Mutating a minibinder against an MmcQ/YjbR family protein

The target was an MmcQ/YjbR family DNA-binding protein from Streptosporangiaceae.

Target sequence: MNEDEFTRHALSLPEVEQTTAYGPWGFALKVRGKSFAFIAMDGDVAHVKATREEQAAWAAEDPAAFEPSYSAGRFGWVLVRLPRADSGDVRELLTEAWRLTAPKRLLPKLSDADL

Starting binder sequence: SEEEEEENKRELERLAEESAKQIIEELEKQGLGSEEKKIYYVSLFYRGLAKVLELTDDPDDIFVNFDLIKHYVIKQIRSQ

Folding the sequences together gives this model.
């Protein structure tokens, strides 16, 4: 997966906004003011929110593409090496991150393309 | 407005950069050894981190931002 595909899928989810992170190092993807994903400025890596159980499962399934985020991994965040990651896997991970973060009343707004 | 918010962010970034330059210049004048400088910079980093964590209810964002900074810094070092 590449940066454009990552950002496009994230922005396709209900009420997602893209903002700068704290500084010039990347962008945050947010729903209702809460971050569920970040992408590095160069588009090589992203960080996506997950449960600790899902984080472990992704890292076990494809350790070349997925691993716990360095500092944020203790909170379930997954480091994604975008060039190495399957686009379908990353879309699933992003959609689940959105589901974990979005207010429950927004969940019915997911489209078939997001599933 | 969004334009004012973005300009405020850039201004804060400029202020922090200028402050960091002044601190570095001042420290370099003292003739400290490498280990002493590392102690000082690590201590300053921890104080900044503690202050940011006091200001947020969502520390995840802060820790992910450190991970982004690490990625960027490593690439810059290797490109030199």
């Amino acid at each position: 997966m590449n940066e454009d595909e990552f950002t496009r899928h994230a922005l396709s989810l209900p009420e997602v906004e893209q903002t700068t992170a704290y500084g010039p190092w990347g962008f945050a993807l947010k729903v209702r003011g809460k971050s569920f994903a970040f992408i590095a400025m160069d588009g090589d890596v992203a960080h996506v929110k997950a449960t600790r159980e899902e984080q472990a499962a992704w890292a076990a399934e494809d350790p070349a593409a997925f691993e716990p985020s360095y500092s944020a991994g203790r909170f379930g965040w997954v480091l994604v090496r975008l060039p190495r990651a399957d686009s379908g896997d990353v879309r699933e991970l992003l959609t689940e991150a959105w589901r974990l973060t979005a207010p429950k009343r927004l969940l019915p707004k997911l489209s078939d393309a997001d599933l | 407005s969004e334009e004012e918010e973005e300009e405020n962010k850039r201004e804060l970034e400029r202020l922090a950069e200028e402050s960091a330059k002044q601190i570095i210049e001042e420290l370099e004048k003292q003739g400290l050894g490498s280990e002493e400088k590392k102690i000082y910079y690590v201590s300053l980093f921890y104080r900044g981190l503690a202050k940011v964590l006091e200001l947020t209810d969502d520390p995840d964002d802060i820790f992910v931002n450190f991970d982004l900074i690490k990625h960027y810094v490593i690439k810059q070092i290797r490109s030199q």

All structures and binding effects described here were computed, and none should be taken as an experimental measurement.

With the starting binder as the working design, mutating its leucine 68 to phenylalanine lowered predicted affinity. The leucine, in the binder's third helix, had rested against target Phe38 and Ala40, and the variant could not be placed reliably. A rigid aromatic ring was probably too bulky there.

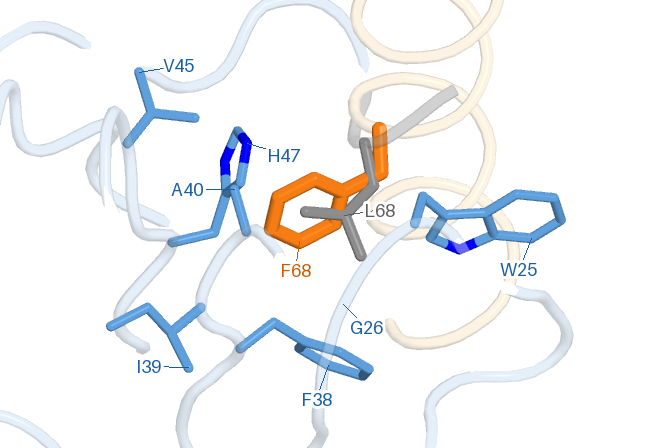
Leucine 68 to phenylalanine near target Phe38 and Ala40, with the old side chain gray, the new one orange and target residues blue. Throughout, dashed lines are the polar contacts of just the one model drawn; the text follows the consensus of the predictions, so the two can differ.

The variant combining valine 64 to tyrosine and tyrosine 72 to histidine was predicted to bind far less avidly than the working design. In the third helix, Val64 had nestled among target Phe38, His47, Ala72 and Trp77, while Tyr72 met target Trp25. No dependable binding arrangement emerged, and neither mutation could be blamed individually.

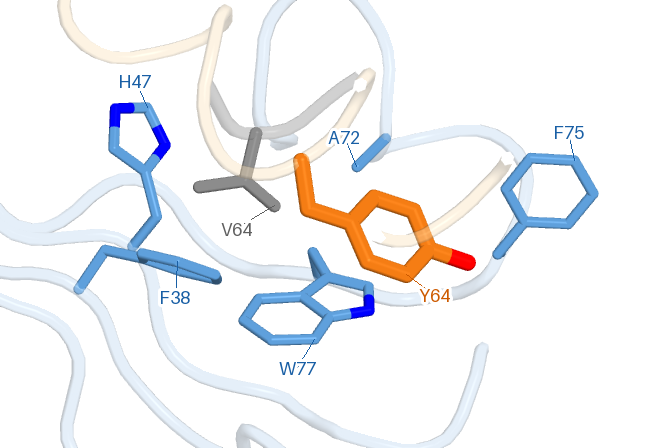
Valine 64 to tyrosine, with target Phe38, His47, Ala72 and Trp77.

Isoleucine 69 to glutamate made the binder far inferior in predicted binding. The isoleucine had lain against target Trp25, and the variant's position became uncertain. Burying a carboxylate against that largely nonpolar ring was presumably costly.

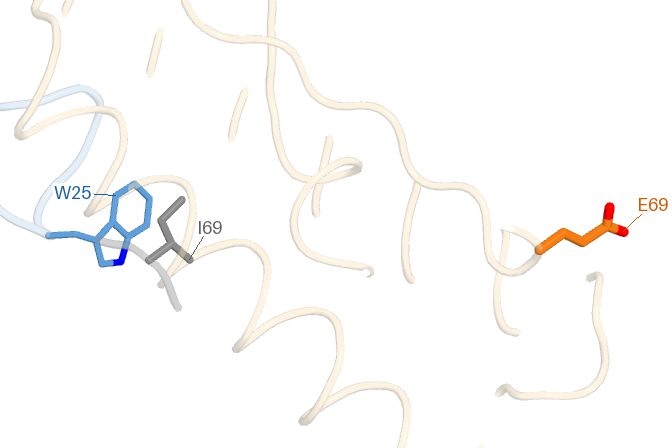
Isoleucine 69 to glutamate beside target Trp25, with the variant overlaid on the earlier pose.

For glutamate 13 to aspartate with valine 64 to alanine, predicted affinity was similar to the working design's. First-helix residue 13 shifted from target Gly23 to Pro24. Ala64 kept target Phe38 and Trp77 but lost His47 and Ala72. New contacts from binder Asn65 and Leu68 may have compensated for the smaller side chain.

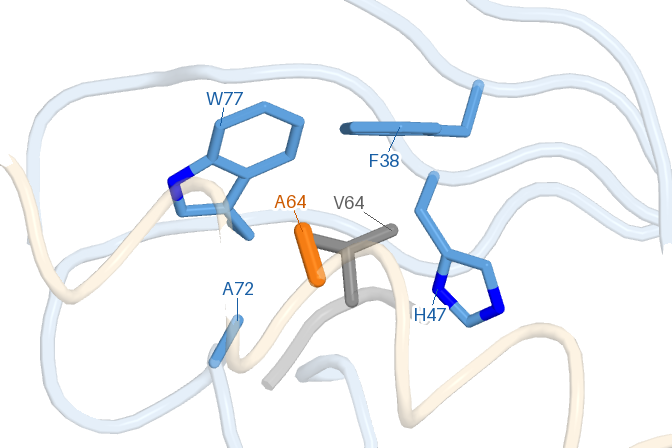
Valine 64 to alanine, with target Phe38, His47, Ala72 and Trp77.

With valine 64 to tryptophan and leucine 68 to isoleucine, the binder was modelled to engage the target about as strongly as before. It sat differently, however: Trp64 lay against target Lys49, while Ile68 took over valine's former partners, target Phe38, His47, Ala72 and Trp77. That patch thus again held a branched aliphatic side chain.

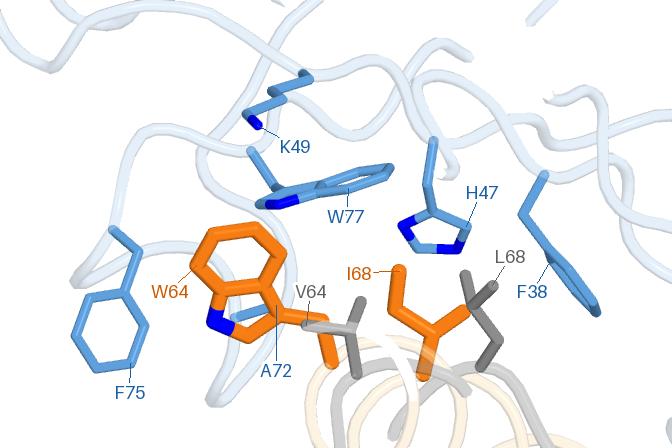
Valine 64 to tryptophan and leucine 68 to isoleucine near target Phe38, His47, Lys49 and Trp77, with the old binder overlaid on the new pose.

The predicted verdict on aspartate 58 to asparagine with tyrosine 72 to glutamate was essentially unchanged binding. Loop residue 58 gave up a marginal contact with target Lys34. Glu72 still met target Trp25 but brought a like charge near target Asp42. Salt bridges from binder Asp60 to target Lys49 and binder Lys75 to target Asp44 disappeared, so the contacts did not explain this tolerance.

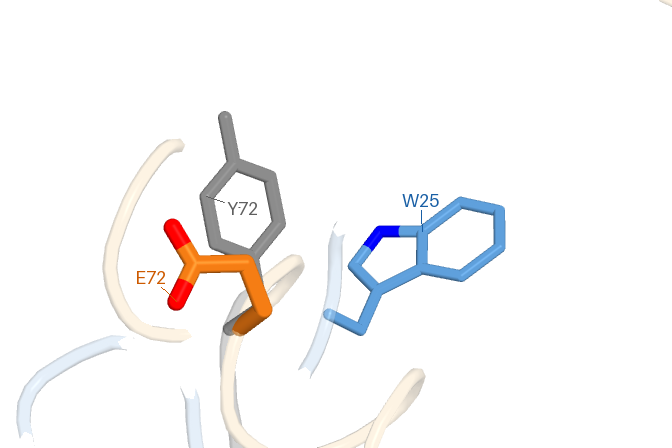
Tyrosine 72 to glutamate beside target Trp25.

Lysine 9 to tyrosine with lysine 75 to histidine kept predicted affinity near baseline. In the first helix, Tyr9 leaned on target Thr20 in place of a hydrogen bond. In the third, His75 only grazed target Asp42, giving up salt bridges to it and Asp44. Added contacts with target Tyr22 and Trp25 may have offset those losses.

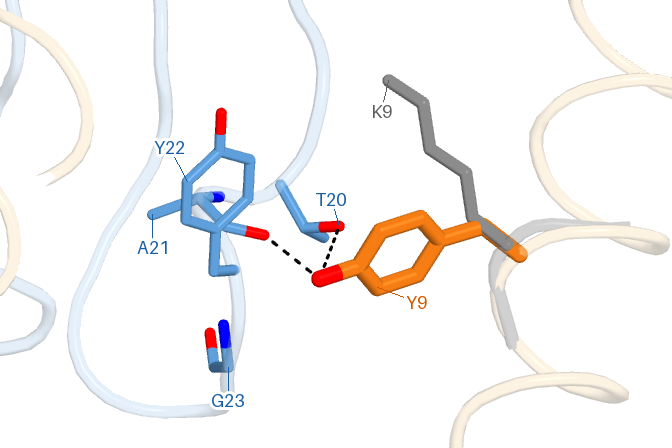
Lysine 9 to tyrosine near target Thr20, with the old binder overlaid on the new pose.

The variant carrying asparagine 65 to alanine and leucine 68 to aspartate was expected to bind far less avidly. It had no reliable placement on the target. Alanine could not supply Asn65's hydrogen bond to the target Tyr22 backbone, and aspartate put a charge where leucine had met target Phe38 and Ala40. Either could have been responsible.

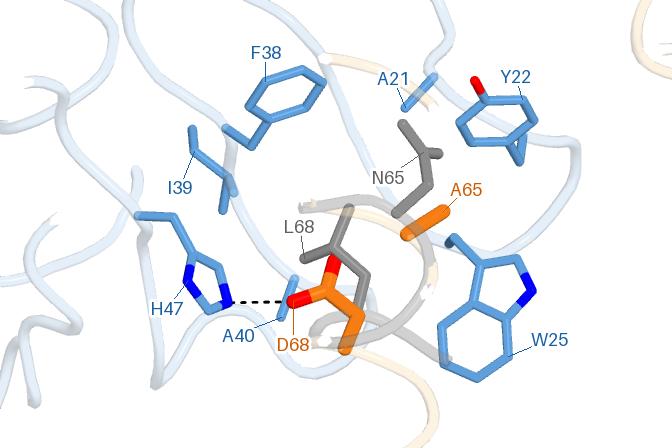
Asparagine 65 to alanine and leucine 68 to aspartate, with target Tyr22, Phe38 and Ala40.

Isoleucine 69 to valine left the binder on par with the working design in predicted binding. Valine preserved the contact with target Trp25, although binder Asp60 lost its salt bridge. Set beside the glutamate result, this suggested that nonpolar character mattered more here than exact size.

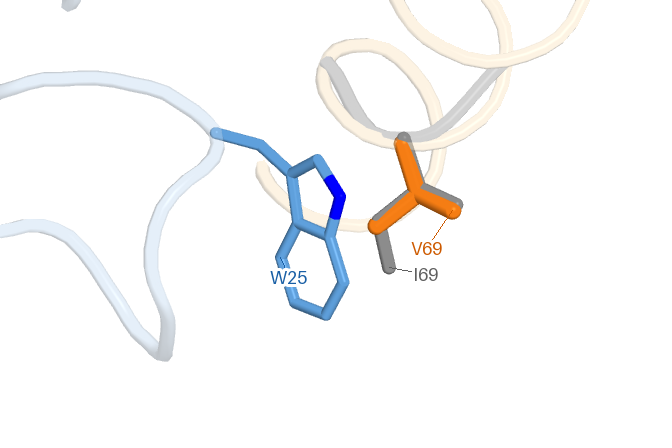
Isoleucine 69 to valine beside target Trp25.

For phenylalanine 63 to asparagine with isoleucine 69 to valine, computed affinity was again similar. Third-helix Phe63 had covered target Ser71, Ala72 and Phe75, whereas asparagine reached only Ala72. Val69 stayed against target Trp25. Binder Asp60 and Asp61 lost contacts, perhaps balanced by new hydrogen bonds from binder Lys70 and His71 to target Ser71 and Tyr70, respectively.

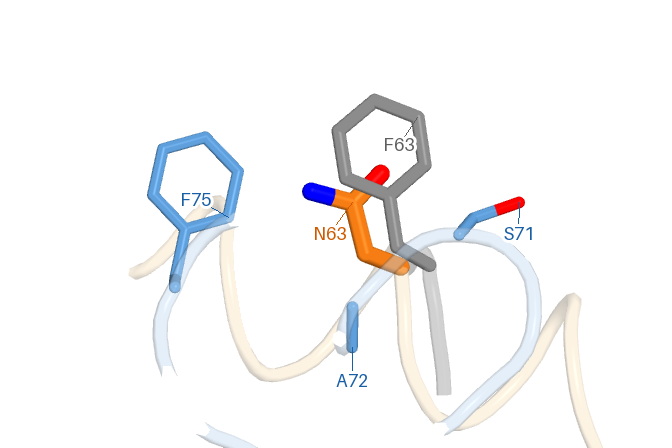
Phenylalanine 63 to asparagine, with target Ser71, Ala72 and Phe75.

With phenylalanine 63 to leucine and aspartate 67 to asparagine, the binder was predicted to engage less strongly, and its placement was uncertain. Third-helix Asp67 had hydrogen-bonded to the target Ser71 side chain and the Ser71 and Ala72 backbone. Since position 63 had tolerated asparagine, disturbing these bonds was the likelier cause, though this step could not separate the mutations.

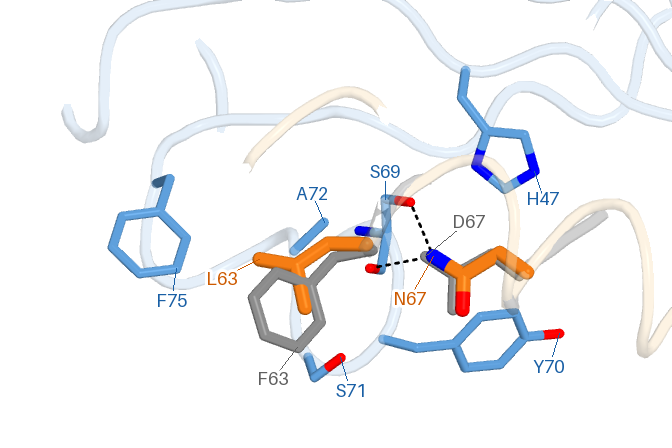
Phenylalanine 63 to leucine and aspartate 67 to asparagine, with target His47, Tyr70, Ser71, Ala72 and Phe75.

The predicted verdict on serine 19 to asparagine was greatly improved binding, and this variant became the working design. The first-helix serine had made no consistent target contact, but the longer amide hydrogen-bonded to target Ser71. Binder Leu15 also reached target Ser71, binder Gln22 bonded to target Tyr70, and binder Leu55 met target Tyr22, while binder residues 60 to 62 shed some contacts. The gain plausibly came from drawing more of the binder into the interface.

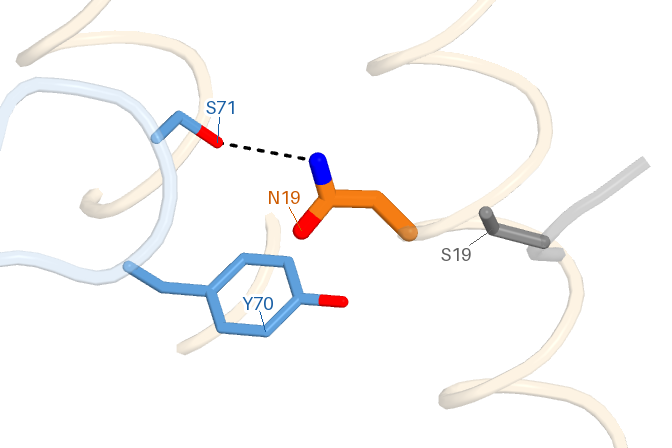
Serine 19 to asparagine near target Tyr70 and Ser71, with the old binder overlaid on the new pose.

Against this new baseline, histidine 71 to arginine with tyrosine 72 to phenylalanine left predicted affinity about level. Third-helix Arg71 replaced a hydrogen bond to target Asp42 with a salt bridge and still touched target Val45. Phe72 kept tyrosine's contacts with target Pro24 and Trp25. Binder Lys75 lost its bridge to target Asp44, possibly cancelling any benefit.

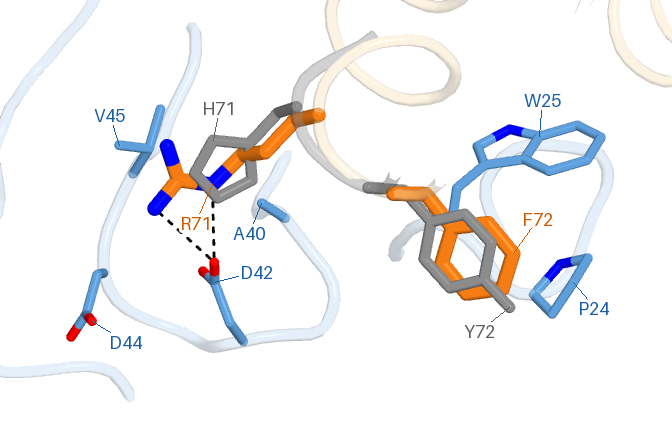
Histidine 71 to arginine and tyrosine 72 to phenylalanine, with target Pro24, Trp25, Asp42 and Val45.

The variant with histidine 71 to tyrosine and tyrosine 72 to phenylalanine was predicted to bind more avidly, and both mutations entered the working design. Tyr71 retained the hydrogen bond to target Asp42 and laid its ring against target Ala40, Asp42 and Val45. Phe72 and Lys75 of the binder behaved as in the preceding step. Only position 71 distinguished the two variants, suggesting that tyrosine's broad ring and hydroxyl suited this mixed surface better than arginine's charge.

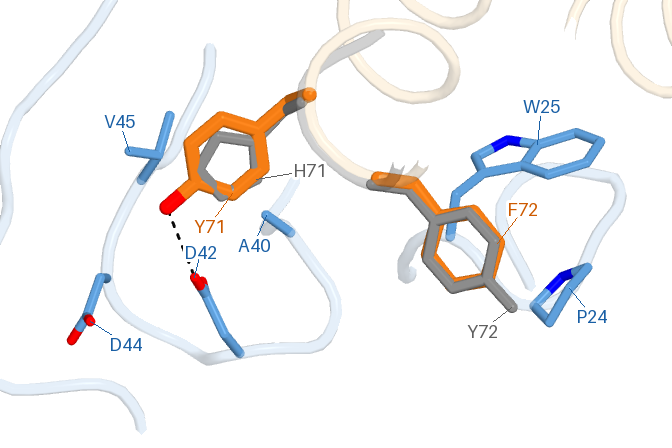
Histidine 71 to tyrosine and tyrosine 72 to phenylalanine, with target Pro24, Trp25, Ala40, Asp42 and Val45.

Valine 52 to serine made the binder inferior to the working design in predicted binding. From the second helix, valine had pressed against target Trp25, while serine only brushed Trp25 and Tyr22. Binder Phe63 and Asn65 also lost contacts. A small polar side chain apparently covered the tryptophan poorly.

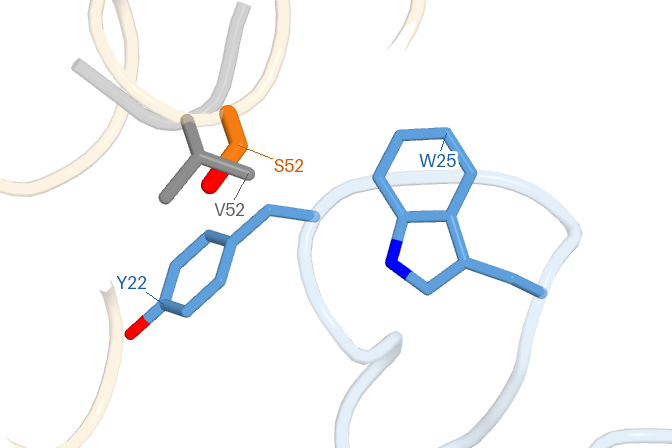
Valine 52 to serine, with target Tyr22 and Trp25.

For leucine 55 to tyrosine, predicted affinity was lower. Both side chains met target Tyr22 from the second helix. Binder Asn65 lost target Ala21, but binder Asn19 and Val52 gained contacts, leaving the decline without a clear explanation.

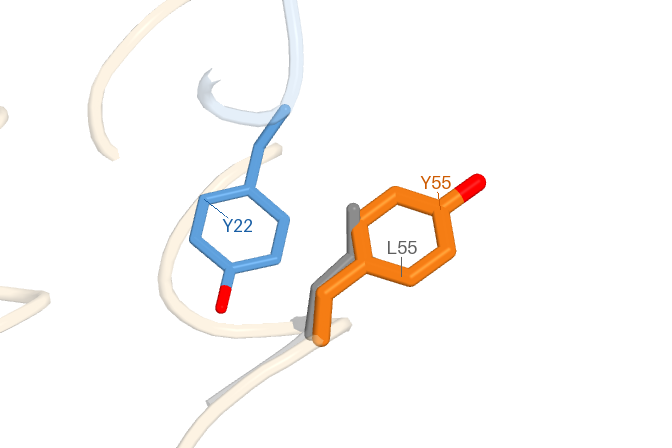
Leucine 55 to tyrosine beside target Tyr22.

With glycine 48 to alanine and leucine 68 to proline, the binder was modelled to engage less strongly. Ala48 made fuller contact with target Trp25 than glycine had. Pro68 kept target Trp25, Phe38 and Ala40 but lost His47, and surrounding contacts rearranged. Proline lacks the backbone hydrogen a helix needs and may have distorted the third helix, though its effect was not isolated.

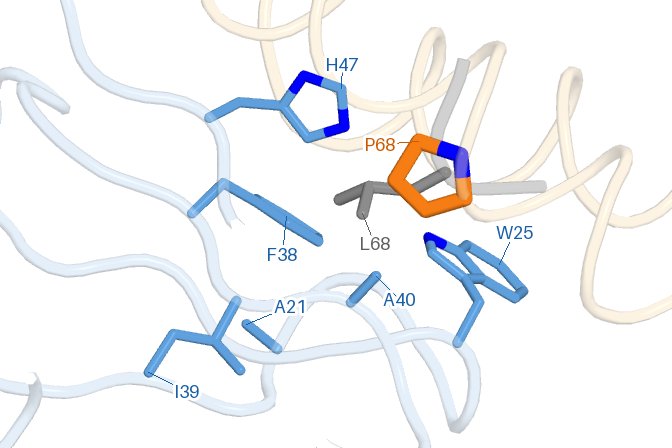
Leucine 68 to proline, with target Trp25, Phe38, Ala40 and His47.

The predicted verdict on aspartate 67 to asparagine, now alone, was reduced binding. Aspartate had hydrogen-bonded to the backbone of target Tyr70, Ser71 and Ala72 and to the Ser71 side chain. Asparagine lost all these bonds, keeping only contact with target His47. A carboxylate accepts hydrogen bonds through both oxygens, which probably explained why the similarly sized amide fell short here and in the earlier pairing.

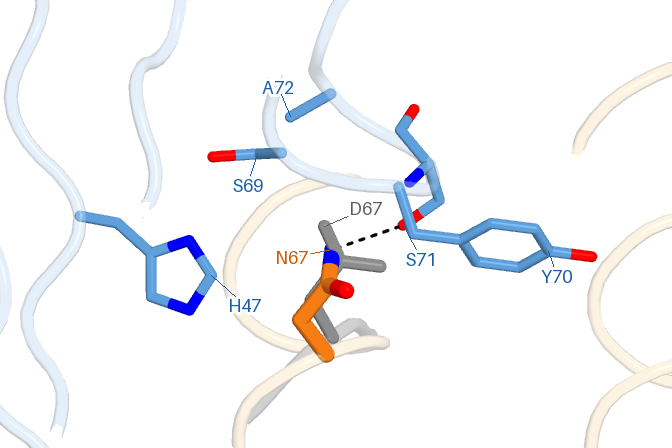
Aspartate 67 to asparagine, with target His47, Tyr70, Ser71 and Ala72.

Threonine 56 to asparagine lowered predicted affinity relative to the working design. This loop residue stayed against target Tyr22 and added a hydrogen bond to it, but binder Asp61 stopped resting against that tyrosine. The new bond seemingly did not repay the disturbed fit.

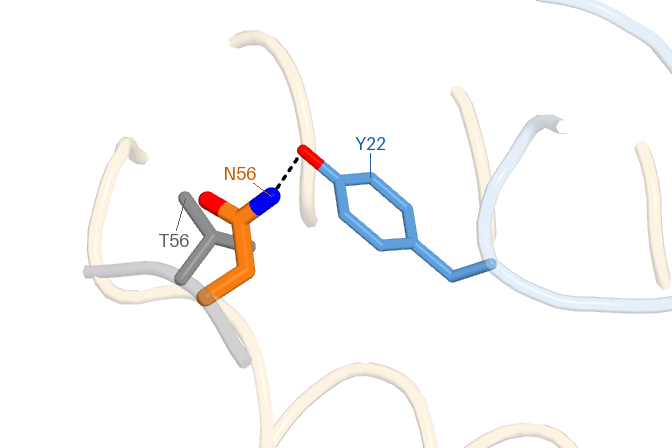
Threonine 56 to asparagine beside target Tyr22.

The best design overall carried serine 19 to asparagine, histidine 71 to tyrosine and tyrosine 72 to phenylalanine. It was predicted to bind far better than the starting binder, with a confidently modelled interface.

Final binder sequence: SEEEEEENKRELERLAEENAKQIIEELEKQGLGSEEKKIYYVSLFYRGLAKVLELTDDPDDIFVNFDLIKYFVIKQIRSQ

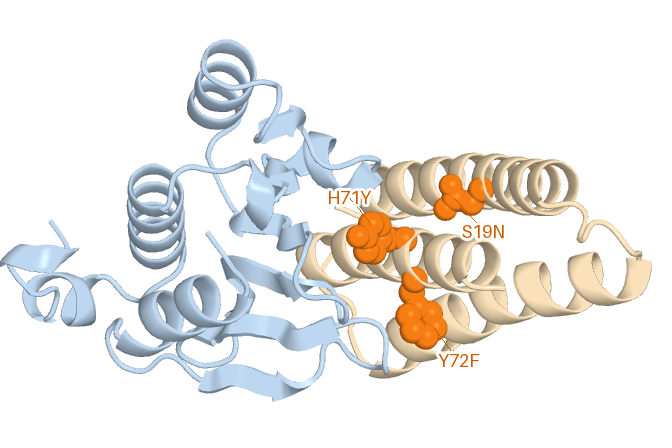
The whole final complex, with the target pale blue, the binder pale orange and side chains differing from the start as orange spheres.

The predictions favored an interface carried by the binder's third helix, with aspartate at 67 bonding to target residues 70 to 72. They favored aliphatic side chains at binder positions 64 and 68 against target Phe38, and small or medium nonpolar ones at 52 and 69 against target Trp25. Tyrosine suited binder position 71, beside target Ala40, Asp42 and Val45, while leucine at 55 and threonine at 56 suited target Tyr22. Asparagine was favored at binder position 19, although its own hydrogen bond was absent from the final model, where binder Leu15 and Gln22 maintained first-helix contact with target Tyr70. Binder positions 63, 72 and 75 tolerated some change.

The predictions argued against asparagine at binder position 56 or 67, phenylalanine at 68, glutamate at 69, serine at 52 and tyrosine at 55. Aspartate or proline at 68 and tyrosine at 64 also looked risky, although each was tried only alongside another mutation.